The target is an N-acetyltransferase domain-containing protein from the Microgenomates group.

Target sequence: MRMINNSQIIIRPARIDEIGELQRLNQEAFVDNVKYDPDLVMDWAMSDKGREHFTKIFGSPDSQCFVADDTGVLVGYIVLSERFIDYRKSRCVEINDVGVTPAYQSKGIGSLLIQKAVEWAKEKGYQKMYVSCYFKNTRAISFYRKNGMAEIDLGLERDL

Starting binder sequence: MTPDEWFEQQRRAAEEAFDAVFAAAPDDGYELEGVLDIFRVTFEDGSVAATIVMTFRRVPKEQ

All structures and binding effects described here are computed predictions rather than measurements.

Problem. How does the starting binder respond to F22M/L36S/I38T/F43Y?

Solution. Predicted binding is greatly reduced, and the start remains the working design. In the starting binder, helical Phe22 touches the target's Arg2. On the first strand, Leu36 and Ile38 make backbone hydrogen bonds with target Met3, Asn5 and Ser7, Leu36 covers Ile4, and Phe43 meets Ile11, Leu112 and Lys116. Lost hydrophobic surface may matter, but the variant cannot be placed reliably and no single substitution can be blamed.

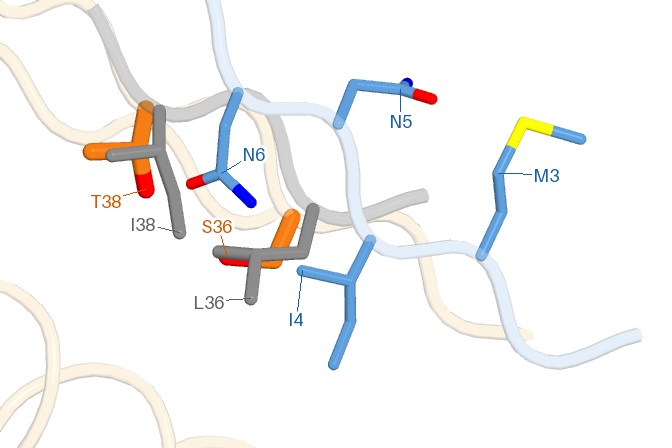
L36S and I38T near target Met3, Ile4, Asn5 and Asn6, with old side chains gray, new ones orange and target residues blue. Only one of the repeated predictions is pictured each time, with dashes for its possible hydrogen bonds; the text follows the consensus of the predictions, so the two can differ.

Problem. What follows from L32K/V35L/D37F, all in the binder's first strand?

Solution. The variant is predicted to bind far worse and is discarded. Leu32 and Val35 only graze the target, whereas Asp37 hydrogen-bonds to its Asn5 and forms a salt bridge with its Lys107. Phenylalanine can do neither, making D37F a plausible cause, though the model settles on no convincing complex to inspect.

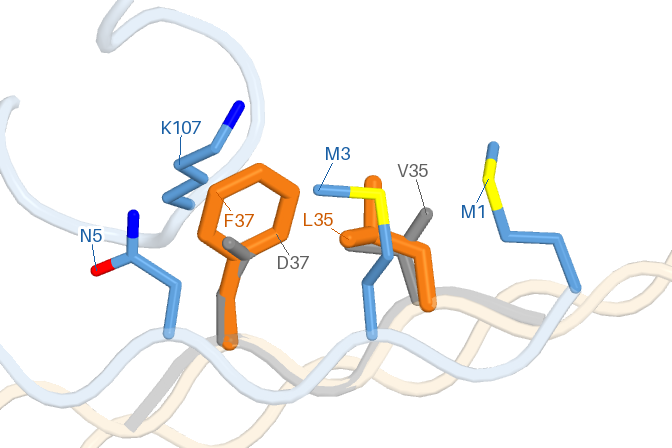
D37F and V35L with target Met1, Met3, Asn5 and Lys107.

Problem. What is the effect of E33K/A49W/T51N, spanning both binder strands?

Solution. Predicted binding is essentially unchanged, so the working design stays. Lys33 brushes the target's Met1 as lightly as glutamate does. Trp49 reaches target Gln115 in place of alanine's contact with Leu112. Asn51 exchanges threonine's packing against target Lys107 for a hydrogen bond to its backbone, and touches Leu112. These trades appear to balance.

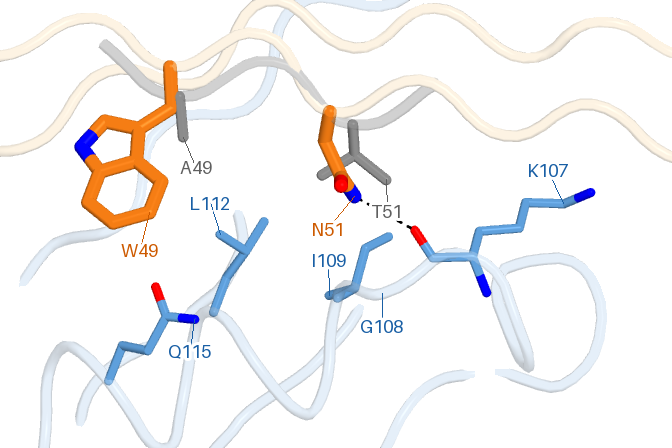
T51N and A49W beside target Lys107, Gly108, Leu112 and Gln115.

Problem. What happens with E15D/D19N/D37G?

Solution. The set is predicted to weaken binding sharply and is dropped. In the binder's helix, Glu15 rests against target Ile4 and Asp19 pairs with Arg2. The substitutions shorten the first and neutralize the second, while flexible Gly37 gives up the acid facing target Lys107. Losing both salt bridges could explain the result, but the variant's placement is too uncertain to confirm this.

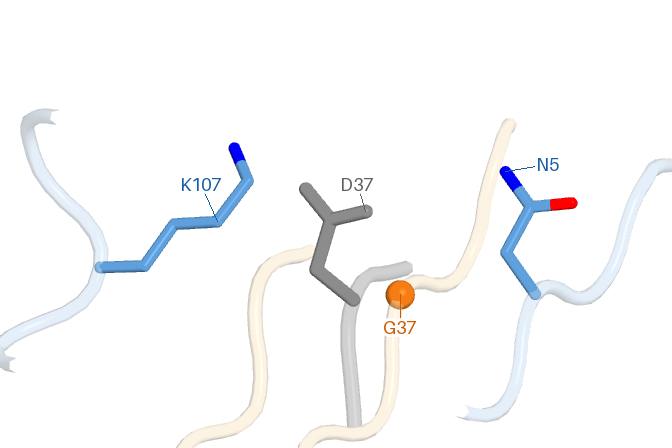
D37G opposite target Asn5 and Lys107.

Problem. What does A49W do alone in the starting binder's second strand?

Solution. It is predicted to be tolerated, without clear benefit, and is not adopted. Tryptophan keeps alanine's contact with the target's Leu112 and extends to Gln115, while binder Glu33 settles against target Met1. There seems to be room for a large ring here, although added contact need not improve the prediction.

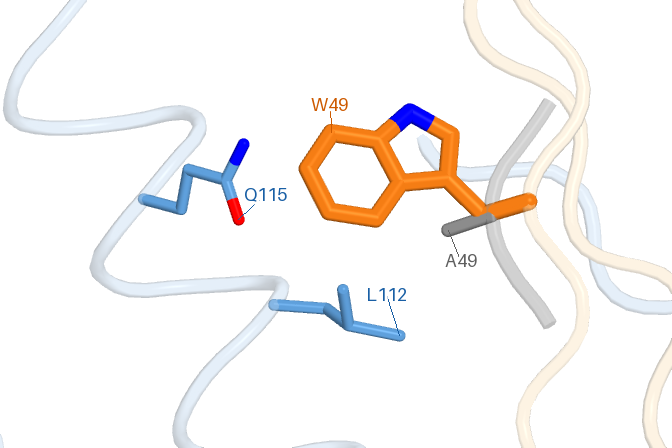
A49W next to target Leu112 and Gln115.

Problem. How does V35L/R40K/S47E compare with the working design?

Solution. Predicted binding stays about level, and the start is retained. The longer Leu35 turns a glancing touch into packing against the target's Met3. Lys40 preserves arginine's backbone hydrogen bonds with target Ser7 and Ile9. Position 47, in the second strand, has no consistent partner as either serine or glutamate.

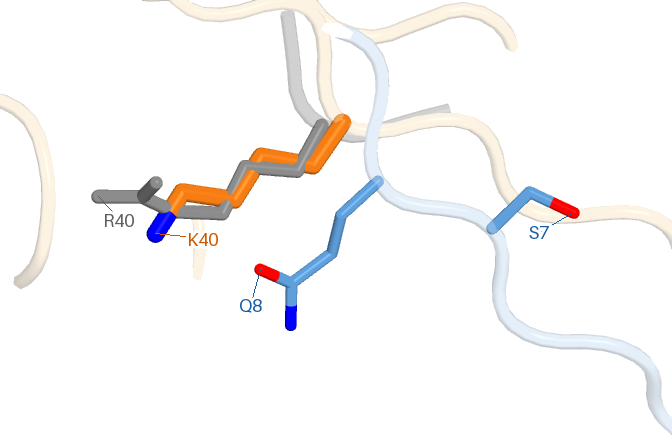
R40K alongside target Ser7 and Gln8.

Problem. What does R40K contribute by itself?

Solution. Predicted binding is effectively unchanged, leaving the working design as it is. Lysine holds the same backbone bonds to the target's Ser7 and Ile9 and also leans against Gln8. Because the pairing uses main-chain atoms, these two long, positive side chains appear interchangeable here.

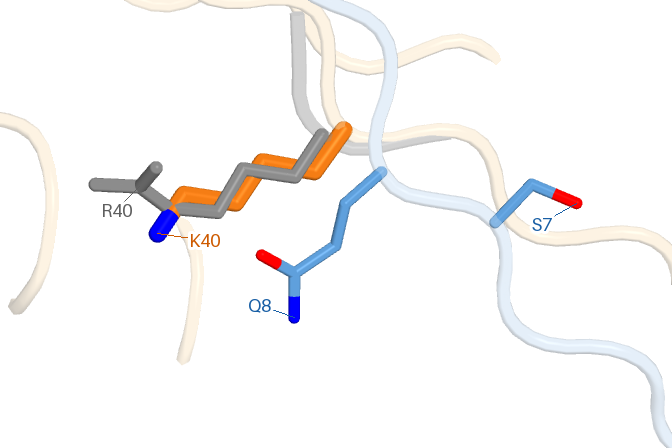
R40K with target Ser7 and Gln8.

Problem. How does the first strand respond to L32I/L36K/F39K?

Solution. These substitutions are predicted to be highly damaging and are rejected. Leu32 is peripheral, but Leu36 covers the target's Ile4, and Phe39 nestles among its Ser7, Ile9, Tyr104, Lys107 and Ile109. Lysines would bring charge to both largely nonpolar sites, with Lys39 close to the target's positive Lys107. This remains an inference, since no dependable binding arrangement emerges.

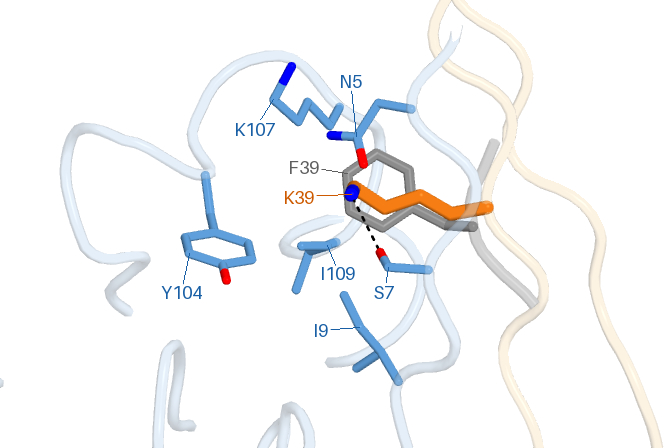
F39K among target Asn5, Ser7, Ile9, Tyr104, Lys107 and Ile109.

Problem. What results from V35L/D37E/S47E/R57E?

Solution. Predicted binding is improved, and all four substitutions enter the working design. Leu35 lies against the target's Met3. Glu37 loses aspartate's hydrogen bond to target Asn5 but keeps the salt bridge with Lys107. Neither Glu47 nor Glu57, both in the second strand, engages the target consistently. V35L and S47E bring no gain in round 6, which hints at the longer acid at 37 or the added negative charge, but neither is isolated.

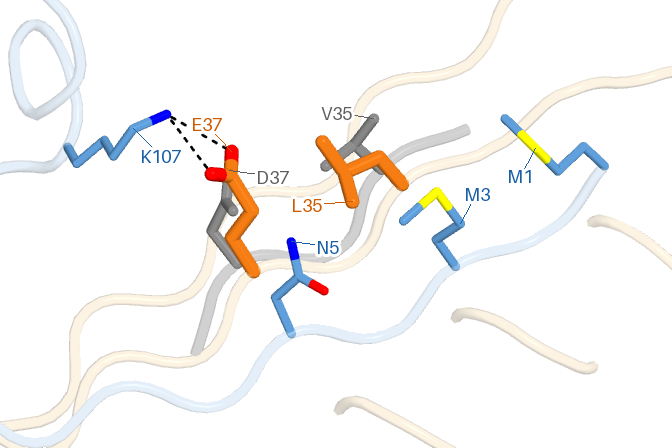
D37E and V35L facing target Met1, Met3, Asn5 and Lys107.

Problem. What does R40K/E44D/T51N do to this new working design?

Solution. The combination is predicted to strengthen binding and is carried forward. In the binder's loop, Asp44 retains glutamate's contacts with target Arg12 and Pro13, and adds a backbone hydrogen bond to Ile11 and a salt bridge with Lys116. Lys40 maintains the strand pairing. Asn51 keeps the hydrogen bond that Thr51 now makes to the backbone of target Lys107, loses the packing there, and bonds to Gly108 too. The shorter acid seems the likeliest contributor, though it is not tested alone.

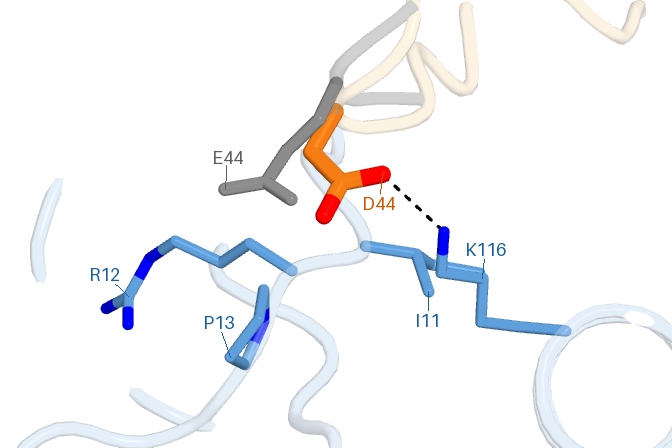
E44D near target Ile11, Arg12, Pro13 and Lys116.

Problem. What is the consequence of L36E alone?

Solution. The variant is predicted to bind worse, so Leu36 stays. Glutamate keeps the backbone bonds with the target's Met3 and Asn5 and still touches Ile4, so the contacts alone do not explain the decline. A charged group probably makes a poorer neighbor for isoleucine than leucine does, consistent with the serine and lysine variants of rounds 1 and 8.

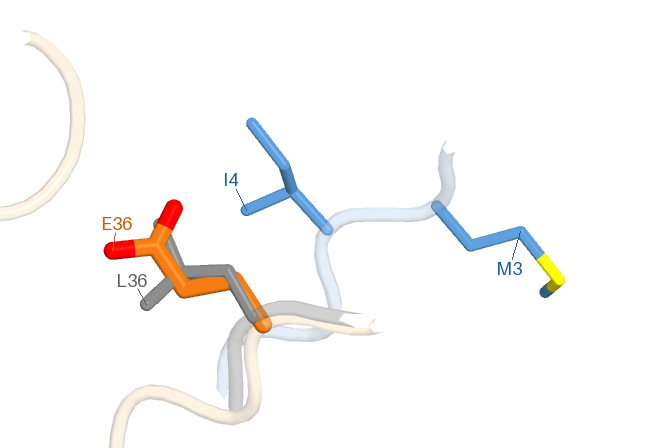
L36E beside target Met3 and Ile4.

Problem. How does E33N/K40R/F43Y/D44E fare?

Solution. It is inferior by the score and is set aside. Glu44 forfeits the backbone bond to the target's Ile11 and the salt bridge with Lys116, while Tyr43 loses phenylalanine's contact with Leu112. Binder Val41 and Ala49 also slip off target Ile9 and Leu112, respectively. Arg40 pairs as before. Asn33 and Leu32 gain hydrogen bonds to target Met1, and Asn51 reaches Leu112, but these apparently fail to offset the losses around positions 43 and 44.

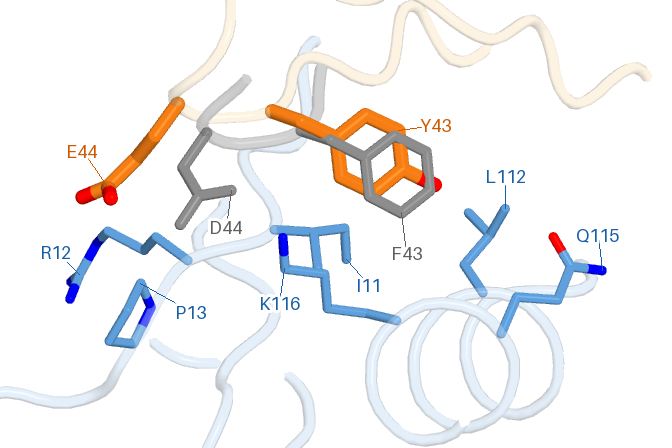
D44E and F43Y with target Ile11, Arg12, Pro13, Leu112 and Lys116.

Problem. What comes of I38T/K40P/N51Y?

Solution. Predicted binding is much reduced, and the working design stands. Ile38 and Lys40 pair with the backbone of the target's Ser7 and its neighbors Asn5 and Ile9. Proline lacks an amide hydrogen and would probably interrupt that pairing. Bulky Tyr51 may also fit badly where asparagine bonds to target Lys107 and Gly108. Without a trustworthy model of the complex, these effects cannot be separated.

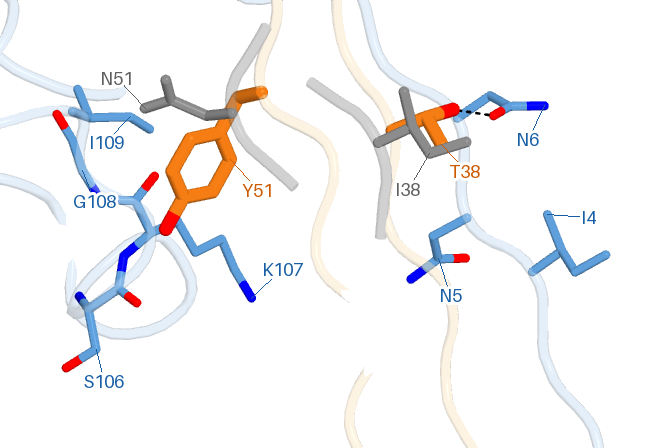
N51Y and I38T near target Ile4, Asn5, Asn6, Lys107 and Gly108.

Problem. What does A49W do in the present working design?

Solution. Here it is predicted to be advantageous, and it is adopted. As in round 5, tryptophan spans the target's Leu112 and Gln115. Now binder Phe43 also touches Gln115, and Glu47 hydrogen-bonds to it, despite approaching the like-charged target Glu119. Asp44 loses its contact with target Pro13, and Asn51 its bond to Gly108. The benefit thus seems to depend on the surroundings, perhaps on Glu47, which is serine in both earlier tests.

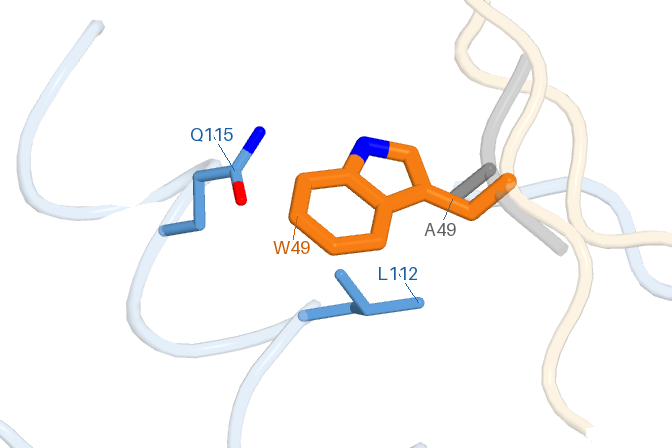
A49W against target Leu112 and Gln115.

Problem. What is the effect of F18I/D19E/L35I/F43W?

Solution. The variant is predicted to bind far worse and is not kept. Ile18, in the helix, only skims the target's Arg2 and Ile4, which phenylalanine covers, and Ile35 loosens the hold on Met3. Glu19 preserves the Arg2 salt bridge. Trp43 keeps phenylalanine's partners, but binder Val41 loses target Ile9 and Ile11, and Glu47 loses its bond to Gln115, suggesting that the larger ring displaces its neighbors. New contacts with target Met1 and Gln8 do not compensate.

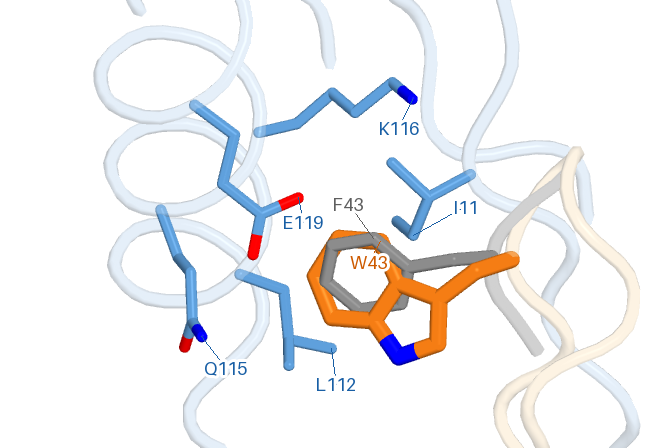
F43W among target Ile11, Leu112, Gln115, Lys116 and Glu119.

Problem. What happens with E33R/L35E/F43E?

Solution. Predicted binding falls steeply, and the working design is retained. Glu43 forms a salt bridge with the target's Lys116, but abandons the ring's packing against Ile11, Leu112 and Gln115 and sits near the negative Glu119. Glu35 trades contact with target Met3 for a hydrogen bond to Asn5, while Arg33 remains marginal. Binder Asp44 and Glu47 lose their holds on target Arg12 and Gln115, respectively. The new polar bonds seem a poor exchange for hydrophobic contact.

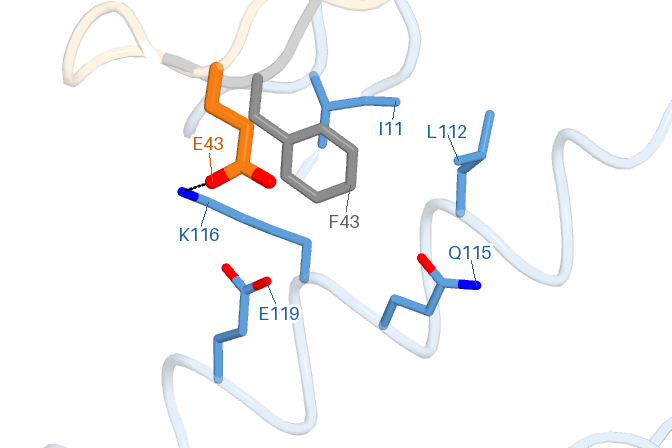
F43E with target Ile11, Leu112, Gln115, Lys116 and Glu119.

Problem. How does E15R/G34D/E37F/V53I affect the design?

Solution. It is predicted to weaken binding severely and is discarded. Phe37 removes the salt bridge with the target's Lys107, as in round 2. Asp34 adds a side chain where glycine pairs with target Met1 and Met3, Arg15 reverses the charge beside Ile4, and Ile53 enlarges a residue touching Lys107. The variant's position on the target is unresolved, so the cause stays uncertain.

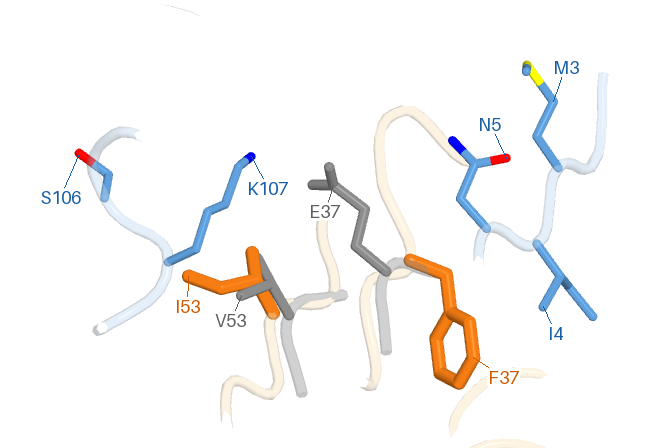
V53I and E37F, laid onto the earlier design's pose, with target Met3, Ile4, Asn5, Ser106 and Lys107.

The best design overall comes from round 14. It carries V35L/D37E/R40K/E44D/S47E/A49W/T51N/R57E, has a confidently modelled interface, and is predicted to bind far better than the start.

Final binder sequence: MTPDEWFEQQRRAAEEAFDAVFAAAPDDGYELEGLLEIFKVTFDDGEVWANIVMTFERVPKEQ

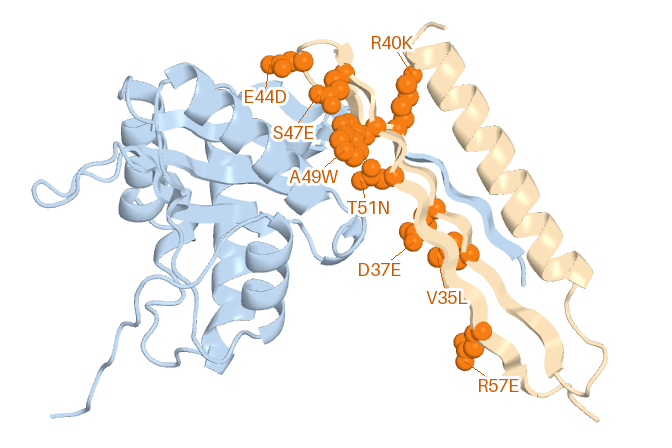
The whole final complex, with the target pale blue, the binder pale orange and side chains that differ from the start as orange spheres.

The predictions favor a binder strand that pairs, through positions 34, 36, 38, 40, 42 and 44, with the target's backbone from Met1 to Ile11. Hydrophobic side chains support it: Phe18 and Leu36 on target Ile4, Leu35 on Met3, Phe39 near Ile9 and Tyr104, and Val41 and Phe43 over Ile11 and Leu112. Acids suit the target's positive residues, with Asp19 facing Arg2, Glu37 facing Lys107 and the short Asp44 facing Lys116. Trp49 helps at target Leu112 and Gln115 once the other retained substitutions are present, while position 40 accepts lysine or arginine.

The predictions disfavor polar replacements for Leu36, most directly glutamate. On the weaker evidence of combined substitutions, they also argue against losing the acid at 37, putting lysine at 39 or proline at 40, and exchanging Phe43 for tyrosine, tryptophan or glutamate.